# A minibinder against a lipocalin-like protein from Chitinophaga

The target was a lipocalin-like domain-containing protein from *Chitinophaga*, possibly a single domain of it, and the binder was a 77-residue minibinder.

Target sequence: MVDEILGTWENDLDDGSGLHGIWGWAYEFKADGSGTYYSWEKQTLTHQDKFSWERIGDKAIRKKDADDYQWETIEYAITIVSAPYSGRLRKLTYREVELFQYVK

Starting binder sequence: GSSAFSPKTAQEAVDWLFRRYGYPLPPGPLESVSVLEYALSVLREMLKDPRVSEEDKKAARQLIGMLEYRLKKARKQ

Predicted complex (target, then binder):
Amino acid sequence: MVDEILGTWENDLDDGSGLHGIWGWAYEFKADGSGTYYSWEKQTLTHQDKFSWERIGDKAIRKKDADDYQWETIEYAITIVSAPYSGRLRKLTYREVELFQYVK
Amino acid sequence: GSSAFSPKTAQEAVDWLFRRYGYPLPPGPLESVSVLEYALSVLREMLKDPRVSEEDKKAARQLIGMLEYRLKKARKQ
Repeated sequence: MVDEILGTWENDLDDGSGLHGIWGWAYEFKADGSGTYYSWEKQTLTHQDKFSWERIGDKAIRKKDADDYQWETIEYAITIVSAPYSGRLRKLTYREVELFQYVK
Repeated sequence: GSSAFSPKTAQEAVDWLFRRYGYPLPPGPLESVSVLEYALSVLREMLKDPRVSEEDKKAARQLIGMLEYRLKKARKQ
């Protein structure tokens, strides 16, 4: 079974302006229960930090940074959006955060 | 919102947004707990501010995510 949270979710969409990917951040969720937080500035990676995650409900996961002992619960929603150059893709939202499915 | 300025760092984006809407700039780099807490408080206020465009609110949400991560790390040191 493939979990809907799997893959990479970026804080921004490619709008064709050429500005996408200059600064931002992303979460990557892997099937083995691991993940990575990425951030970049001036097109250069500034963070690449590991975390663990587990599914705890239909629209809920928990996440723990590698250097932390505390799990954080994330209750999220996934919706479909249309992007100018990527077509239809998924948007992950929780609290004030919006992340867009990365598609190669 | 659609100005020609294209920030390349979180610091530049925060400074531009705060200046644009008349909020005092952060007093230093977005690395210390106190500066990050200030910047986050203003960004969250901007989400409620009717003068702030939806495009700029999207930028604010992006910055909140990045700066919350920095704050979490800063508190551990």

The site comprised the target's loop residue Trp23, the neighboring strand residues Gly24 and Trp25, and a largely acidic surface including Glu41, Asp49, Asp65, Asp67, Asp68 and Glu96. The binder's helix 3 supplied most contacts, assisted by its N-terminal loop and helices 1 and 2.

Every structure and outcome here was computed, not measured in an assay. Each mutant was made from, and compared with, the best design so far, called the baseline.

## S2P/K8E

This mutant outperformed the starting design in silico and became the baseline. Binder position 2 made no lasting contact as serine or proline. Nearby in the loop, Glu8 lay against target Ile22 and Lys42 as Lys8 had, keeping the backbone hydrogen bond to Lys42. An acid may suit that lysine's neighborhood better, but the new salt bridge appeared elsewhere, between binder Arg61 and target Glu98. Neither edit was tested alone.

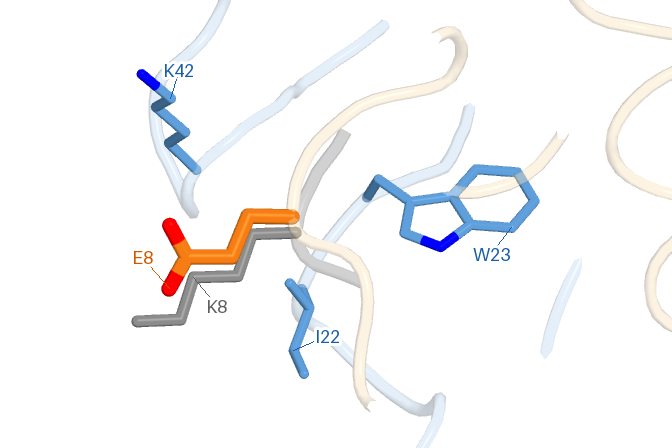
K8E beside target Ile22, Trp23 and Lys42, with the old side chain in gray, the new one in orange and target residues in blue. Dashes in these pictures mark polar contacts in a single prediction; the text goes by what most predictions agree on, which may be fewer bonds.

## P7A/D49S/Q62N

Predicted affinity was much higher, and all three edits were carried forward. Binder loop position 7 still only grazed target Ile22 and Trp23, and position 49 remained off the interface. In helix 3, the shorter Asn62 kept the glutamine's contacts with target Asn11, Trp23 and Trp25 but lost Asp12.

Meanwhile, binder Ala4 formed a backbone hydrogen bond to target Trp23, and binder Phe5 settled against the same residue. Removing a proline may have freed the loop to do this, although the credit cannot be divided among the edits.

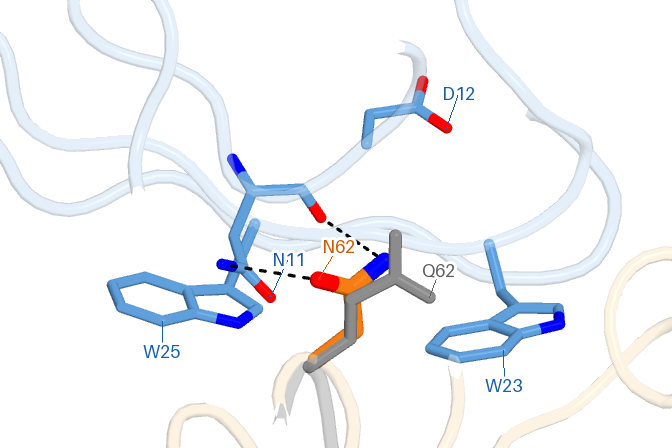
Q62N with target Asn11, Asp12, Trp23 and Trp25.

## A10K/L63Y/R70Y

These edits were predicted to diminish binding sharply and were discarded. In binder helix 1, Lys10 added a salt bridge to target Glu41. In helix 3, Tyr70 traded the arginine's bridge to that glutamate for hydrogen bonds to Glu41 and Thr46 and contact with His47. Binder Tyr63 met target Trp23, as the leucine had, but binder Ala4, Phe5 and Asn62 all lost contact with it. Added bulk may have disturbed the fit around the tryptophan.

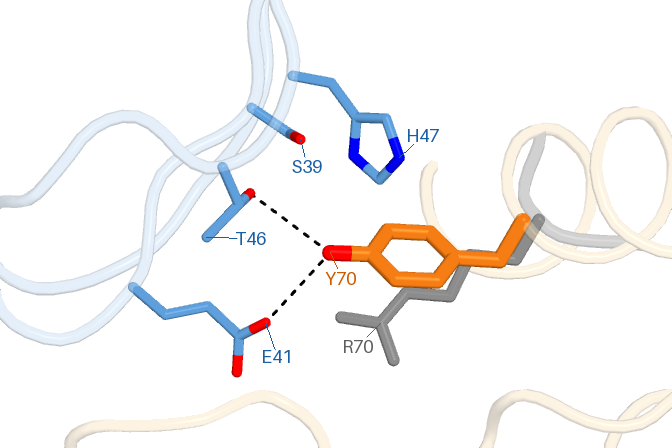
R70Y with target Ser39, Glu41, Thr46 and His47.

## L47V/K72L/K76R

The mutant underperformed in silico, leaving the baseline in place. In binder helix 2, the shorter Val47 no longer reached target Glu96, and Arg44 lost its salt bridge to that residue. In helix 3, Leu72 removed a like-charge approach to target Lys63 but forfeited bridges to target Asp65 and Glu72. Binder Arg76 kept its predecessor's bridges to target Asp67 and Asp68 and added Asp65. The lost pairings plausibly outweighed these gains.

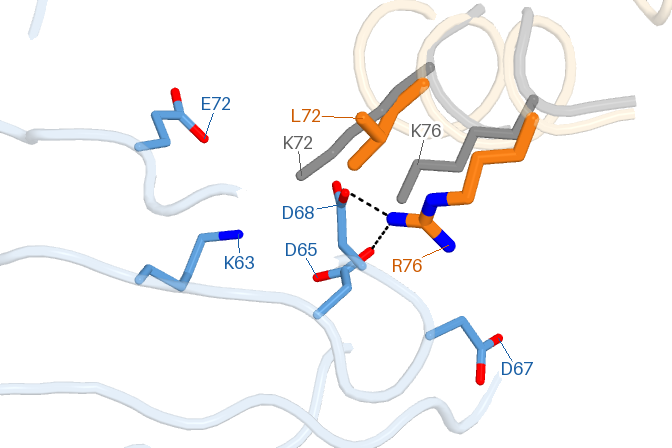
K76R and K72L with target Lys63, Asp65, Asp67, Asp68 and Glu72.

## K76R

Alone, this edit left predicted affinity essentially unchanged and was not kept. Binder Arg76 again spanned target Asp65, Asp67 and Asp68, while binder Lys73 gained a bridge to target Asp49. Either cation appeared to suit this acidic patch, with no benefit from extra bridges. The previous mutant's decline therefore probably came from L47V, K72L or both.

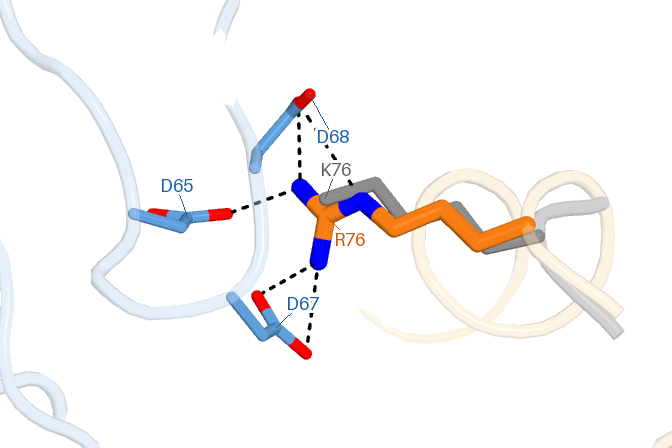
K76R with target Asp65, Asp67 and Asp68.

## M66S/Y69S

Predicted affinity fell steeply, and both helix 3 edits were dropped. Binder Met66 had covered target Gly24 and Trp25, whereas serine reached only Trp25. Binder Tyr69 had touched target Tyr37 and His47 and hydrogen-bonded to Asp49; serine retained only Tyr37. Binder Phe5 also left target Trp23. Small polar side chains probably covered this aromatic surface poorly, though the pair did not reveal which position mattered more.

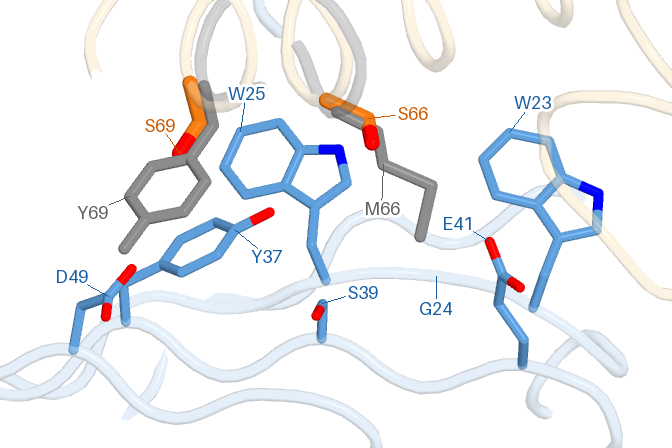
M66S and Y69S with target Trp23, Gly24, Trp25, Tyr37, Ser39, Glu41 and Asp49.

## F5Y/A10H

The baseline outperformed this mutant in silico and was retained. Binder Tyr5 rested on target Trp23 as phenylalanine had. Binder His10 preserved the alanine's backbone hydrogen bond to target Glu41 and added packing and a further hydrogen bond. The contacts did not explain the decline, although partly burying a polar group can cost more than a new hydrogen bond returns.

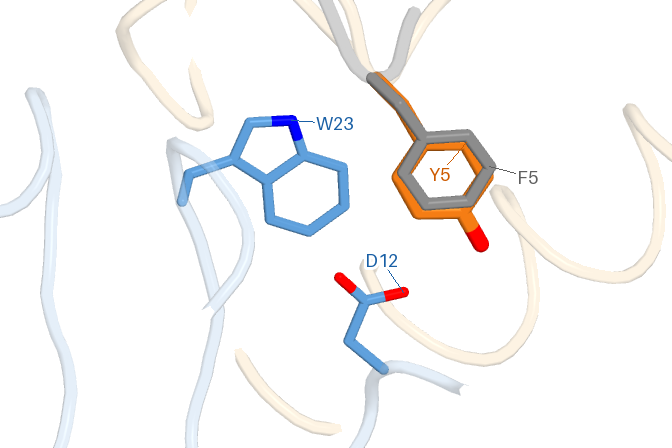
F5Y with target Asp12 and Trp23.

## F5I

This single edit was predicted to diminish binding and was set aside. Binder Ile5 touched target Leu19 instead of Trp23. Isoleucine is hydrophobic but branched near the backbone and lacks a flat ring, so shape appeared to matter in meeting the tryptophan.

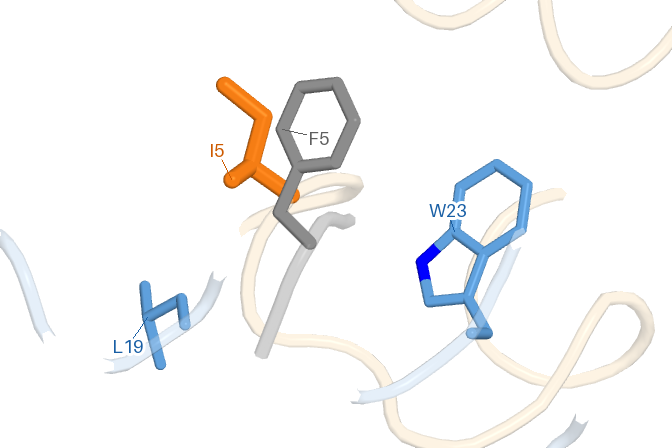
F5I with target Leu19 and Trp23.

## A59Y

Predicted affinity was lower, so the alanine stayed. Despite its size, Tyr59 in binder helix 3 only brushed target Trp23, as Ala59 had. Binder Met66 gained contact with the tryptophan, but Phe5 lost it. The added ring may have unsettled the binder's loop while contributing little itself.

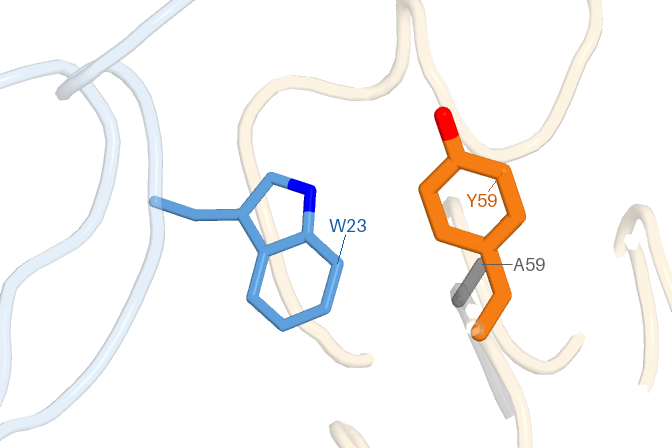
A59Y with target Trp23.

## S6R/A7F/P24K

This combination underperformed by a wide margin in silico and was rejected. Binder position 6 shifted from grazing target Ile22 to lying against Leu19. Phe7 engaged target Ile22 and Trp23 no more closely than alanine had, and binder loop position 24 stayed off the interface. Binder Ala4, Phe5 and Asn62 all disengaged from Trp23. The larger residues may have reshaped the N-terminal loop, though an indirect effect of removing Pro24 could not be excluded.

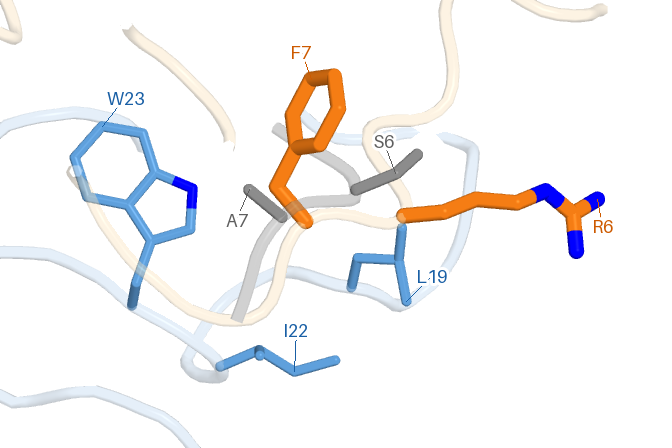
A7F and S6R with target Leu19, Ile22 and Trp23.

## N62Y

The edit was predicted to boost binding, and this mutant became the baseline. Binder Asn62 had touched target Asn11 and Trp23. Tyrosine gave up a hydrogen bond to the Asn11 backbone but extended the packing across Gly24, Trp25 and Leu99. It also hydrogen-bonded to the Trp25 backbone while keeping its own backbone's bond to that residue.

Glycine's lack of a side chain leaves room for a ring, which probably helped tyrosine fill this spot. Nearby, binder Phe5 reached target Asn11, binder Met66 reached Trp23, and binder Lys58 bonded to the backbone of target Asp12.

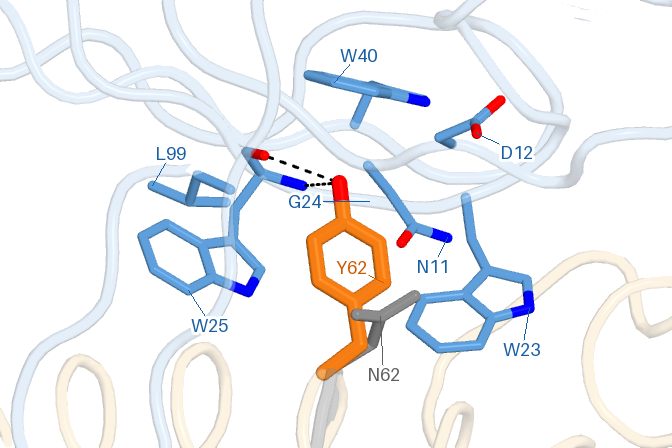
N62Y with target Asn11, Asp12, Trp23, Gly24, Trp25, Trp40 and Leu99.

## Y69V

The mutant performed on a par with the baseline in silico and was not adopted. Binder Val69 kept contact with target Tyr37 but lost the tyrosine's packing and hydrogen bond with Asp49. Binder Lys73 switched its bridge from target Asp67 to Asp49, perhaps compensating. The ring thus seemed dispensable. This cast suspicion on M66S in the earlier double serine mutant, although serine is more polar than valine and the baseline had since changed.

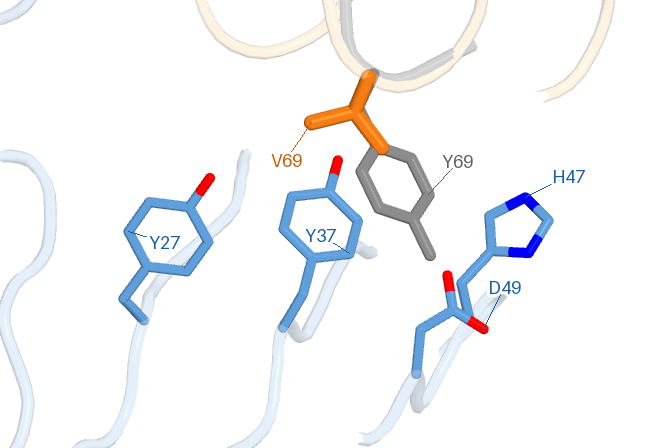
Y69V with target Tyr27, Tyr37, His47 and Asp49.

## F5L/K58P/L63M

Predicted affinity was far lower, and none of these edits survived. Binder Leu5 kept the phenylalanine's contacts with target Leu13 and Trp23 but lost Asn11. Binder Met63 still met Trp23. Pro58 abolished the lysine's hydrogen bond to target Asp12, and because proline has no backbone NH, it may also have strained helix 3. Each edit's share remained unknown.

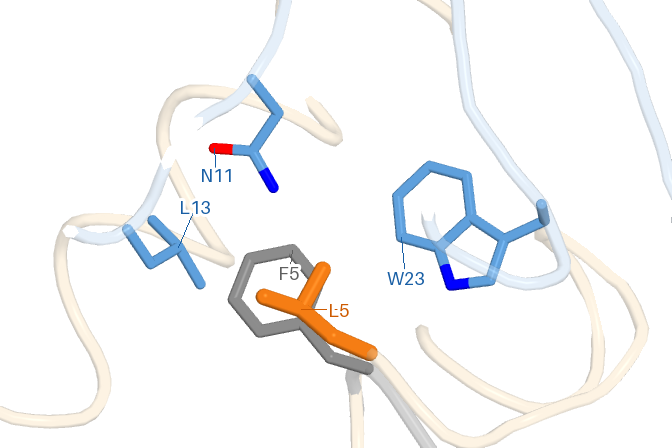
F5L with target Asn11, Leu13 and Trp23.

## F5M/A10M/K76Y

A large loss of binding was predicted, so the baseline stood. Binder Met5 held target Trp23 but released Asn11 and Leu13, and Met10 added nothing to the backbone bond with target Glu41. Binder Tyr76 lost the lysine's bridges to target Asp67 and Asp68, as expected of an uncharged ring. Binder Tyr62 also lost target Gly24 and its bond to the Trp25 backbone. Both ends of the interface thus appeared to suffer, with no single edit isolated.

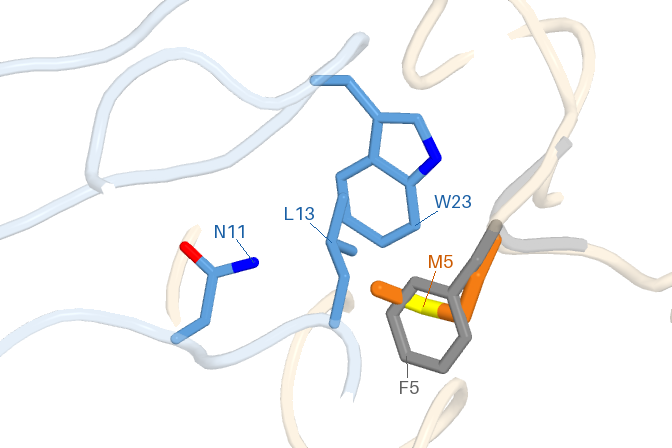
F5M with target Asn11, Leu13 and Trp23.

## T9H

This mutant severely underperformed in silico and was abandoned. Binder Thr9, in the loop just before helix 1, had nestled against target Glu41 and Lys42. With histidine, the complex could not be modelled reliably, so its contacts could not explain the result. The ring may have been too bulky, or threonine may have been needed to cap the helix.

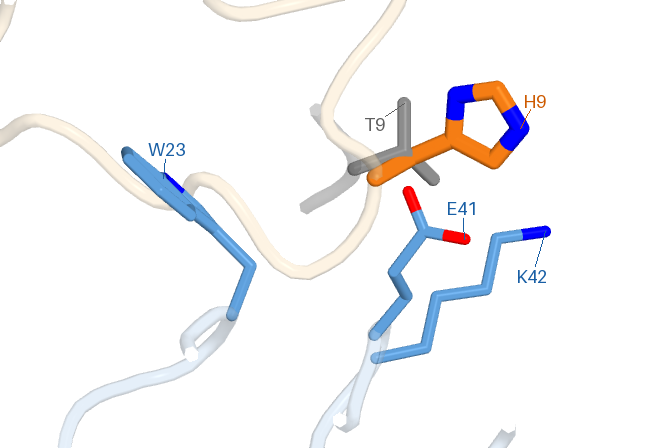
T9H, laid onto the baseline's pose, with target Trp23, Glu41 and Lys42.

## Y62K

Lysine lowered predicted affinity, and the tyrosine was kept. Binder Lys62 gained a salt bridge to target Asp12 and a hydrogen bond to the Trp23 backbone, but gave up packing with Gly24, Trp25 and Leu99. Binder Phe5 lost target Asn11 and Trp23, and binder Lys58 lost Asp12. A charge pair apparently could not replace the ring's broad coverage.

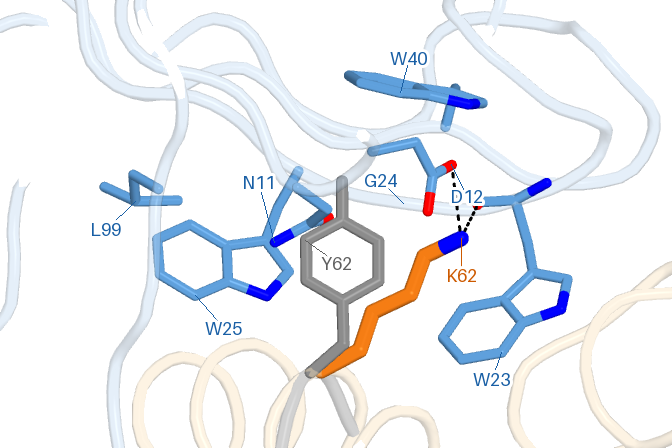
Y62K with target Asn11, Asp12, Trp23, Gly24, Trp25, Trp40 and Leu99.

## The final design

The best design carried S2P/P7A/K8E/D49S/Q62Y, with position 62 reaching tyrosine by way of asparagine. It far outperformed the starting design in silico, and its interface was predicted with confidence.

Final binder sequence: GPSAFSAETAQEAVDWLFRRYGYPLPPGPLESVSVLEYALSVLREMLKSPRVSEEDKKAARYLIGMLEYRLKKARKQ

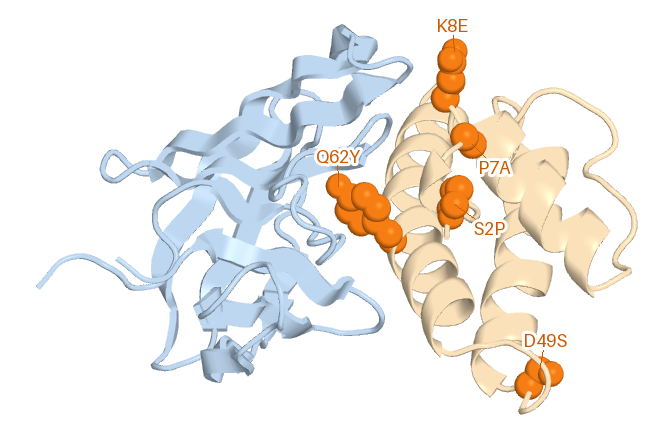
The final complex, with the target in pale blue, the binder in pale orange and side chains differing from the start as orange spheres.

## What this target asks of a binder

The predictions favored close packing around target Trp23, Gly24 and Trp25. Single edits supported tyrosine at binder position 62, phenylalanine at 5, threonine at 9 and alanine at 59. Combined edits suggested, less firmly, keeping binder Ala7 and Ala10 small, Leu63 and Met66 hydrophobic, and Lys58 within reach of target Asp12.

Along the acidic surface, the favored designs placed cations at binder positions 70, 72, 73 and 76, with Arg44 and Leu47 facing target Glu96. Lysine and arginine served about equally at binder position 76, as did tyrosine and valine at 69.

The predictions disfavored added bulk in and around the N-terminal loop, a pair of serines at binder positions 66 and 69, and combinations that stripped charge from helix 3. Extra salt bridges or hydrogen bonds did not reliably help, and every mutant in which binder position 5 lost contact with target Trp23 had lower predicted affinity.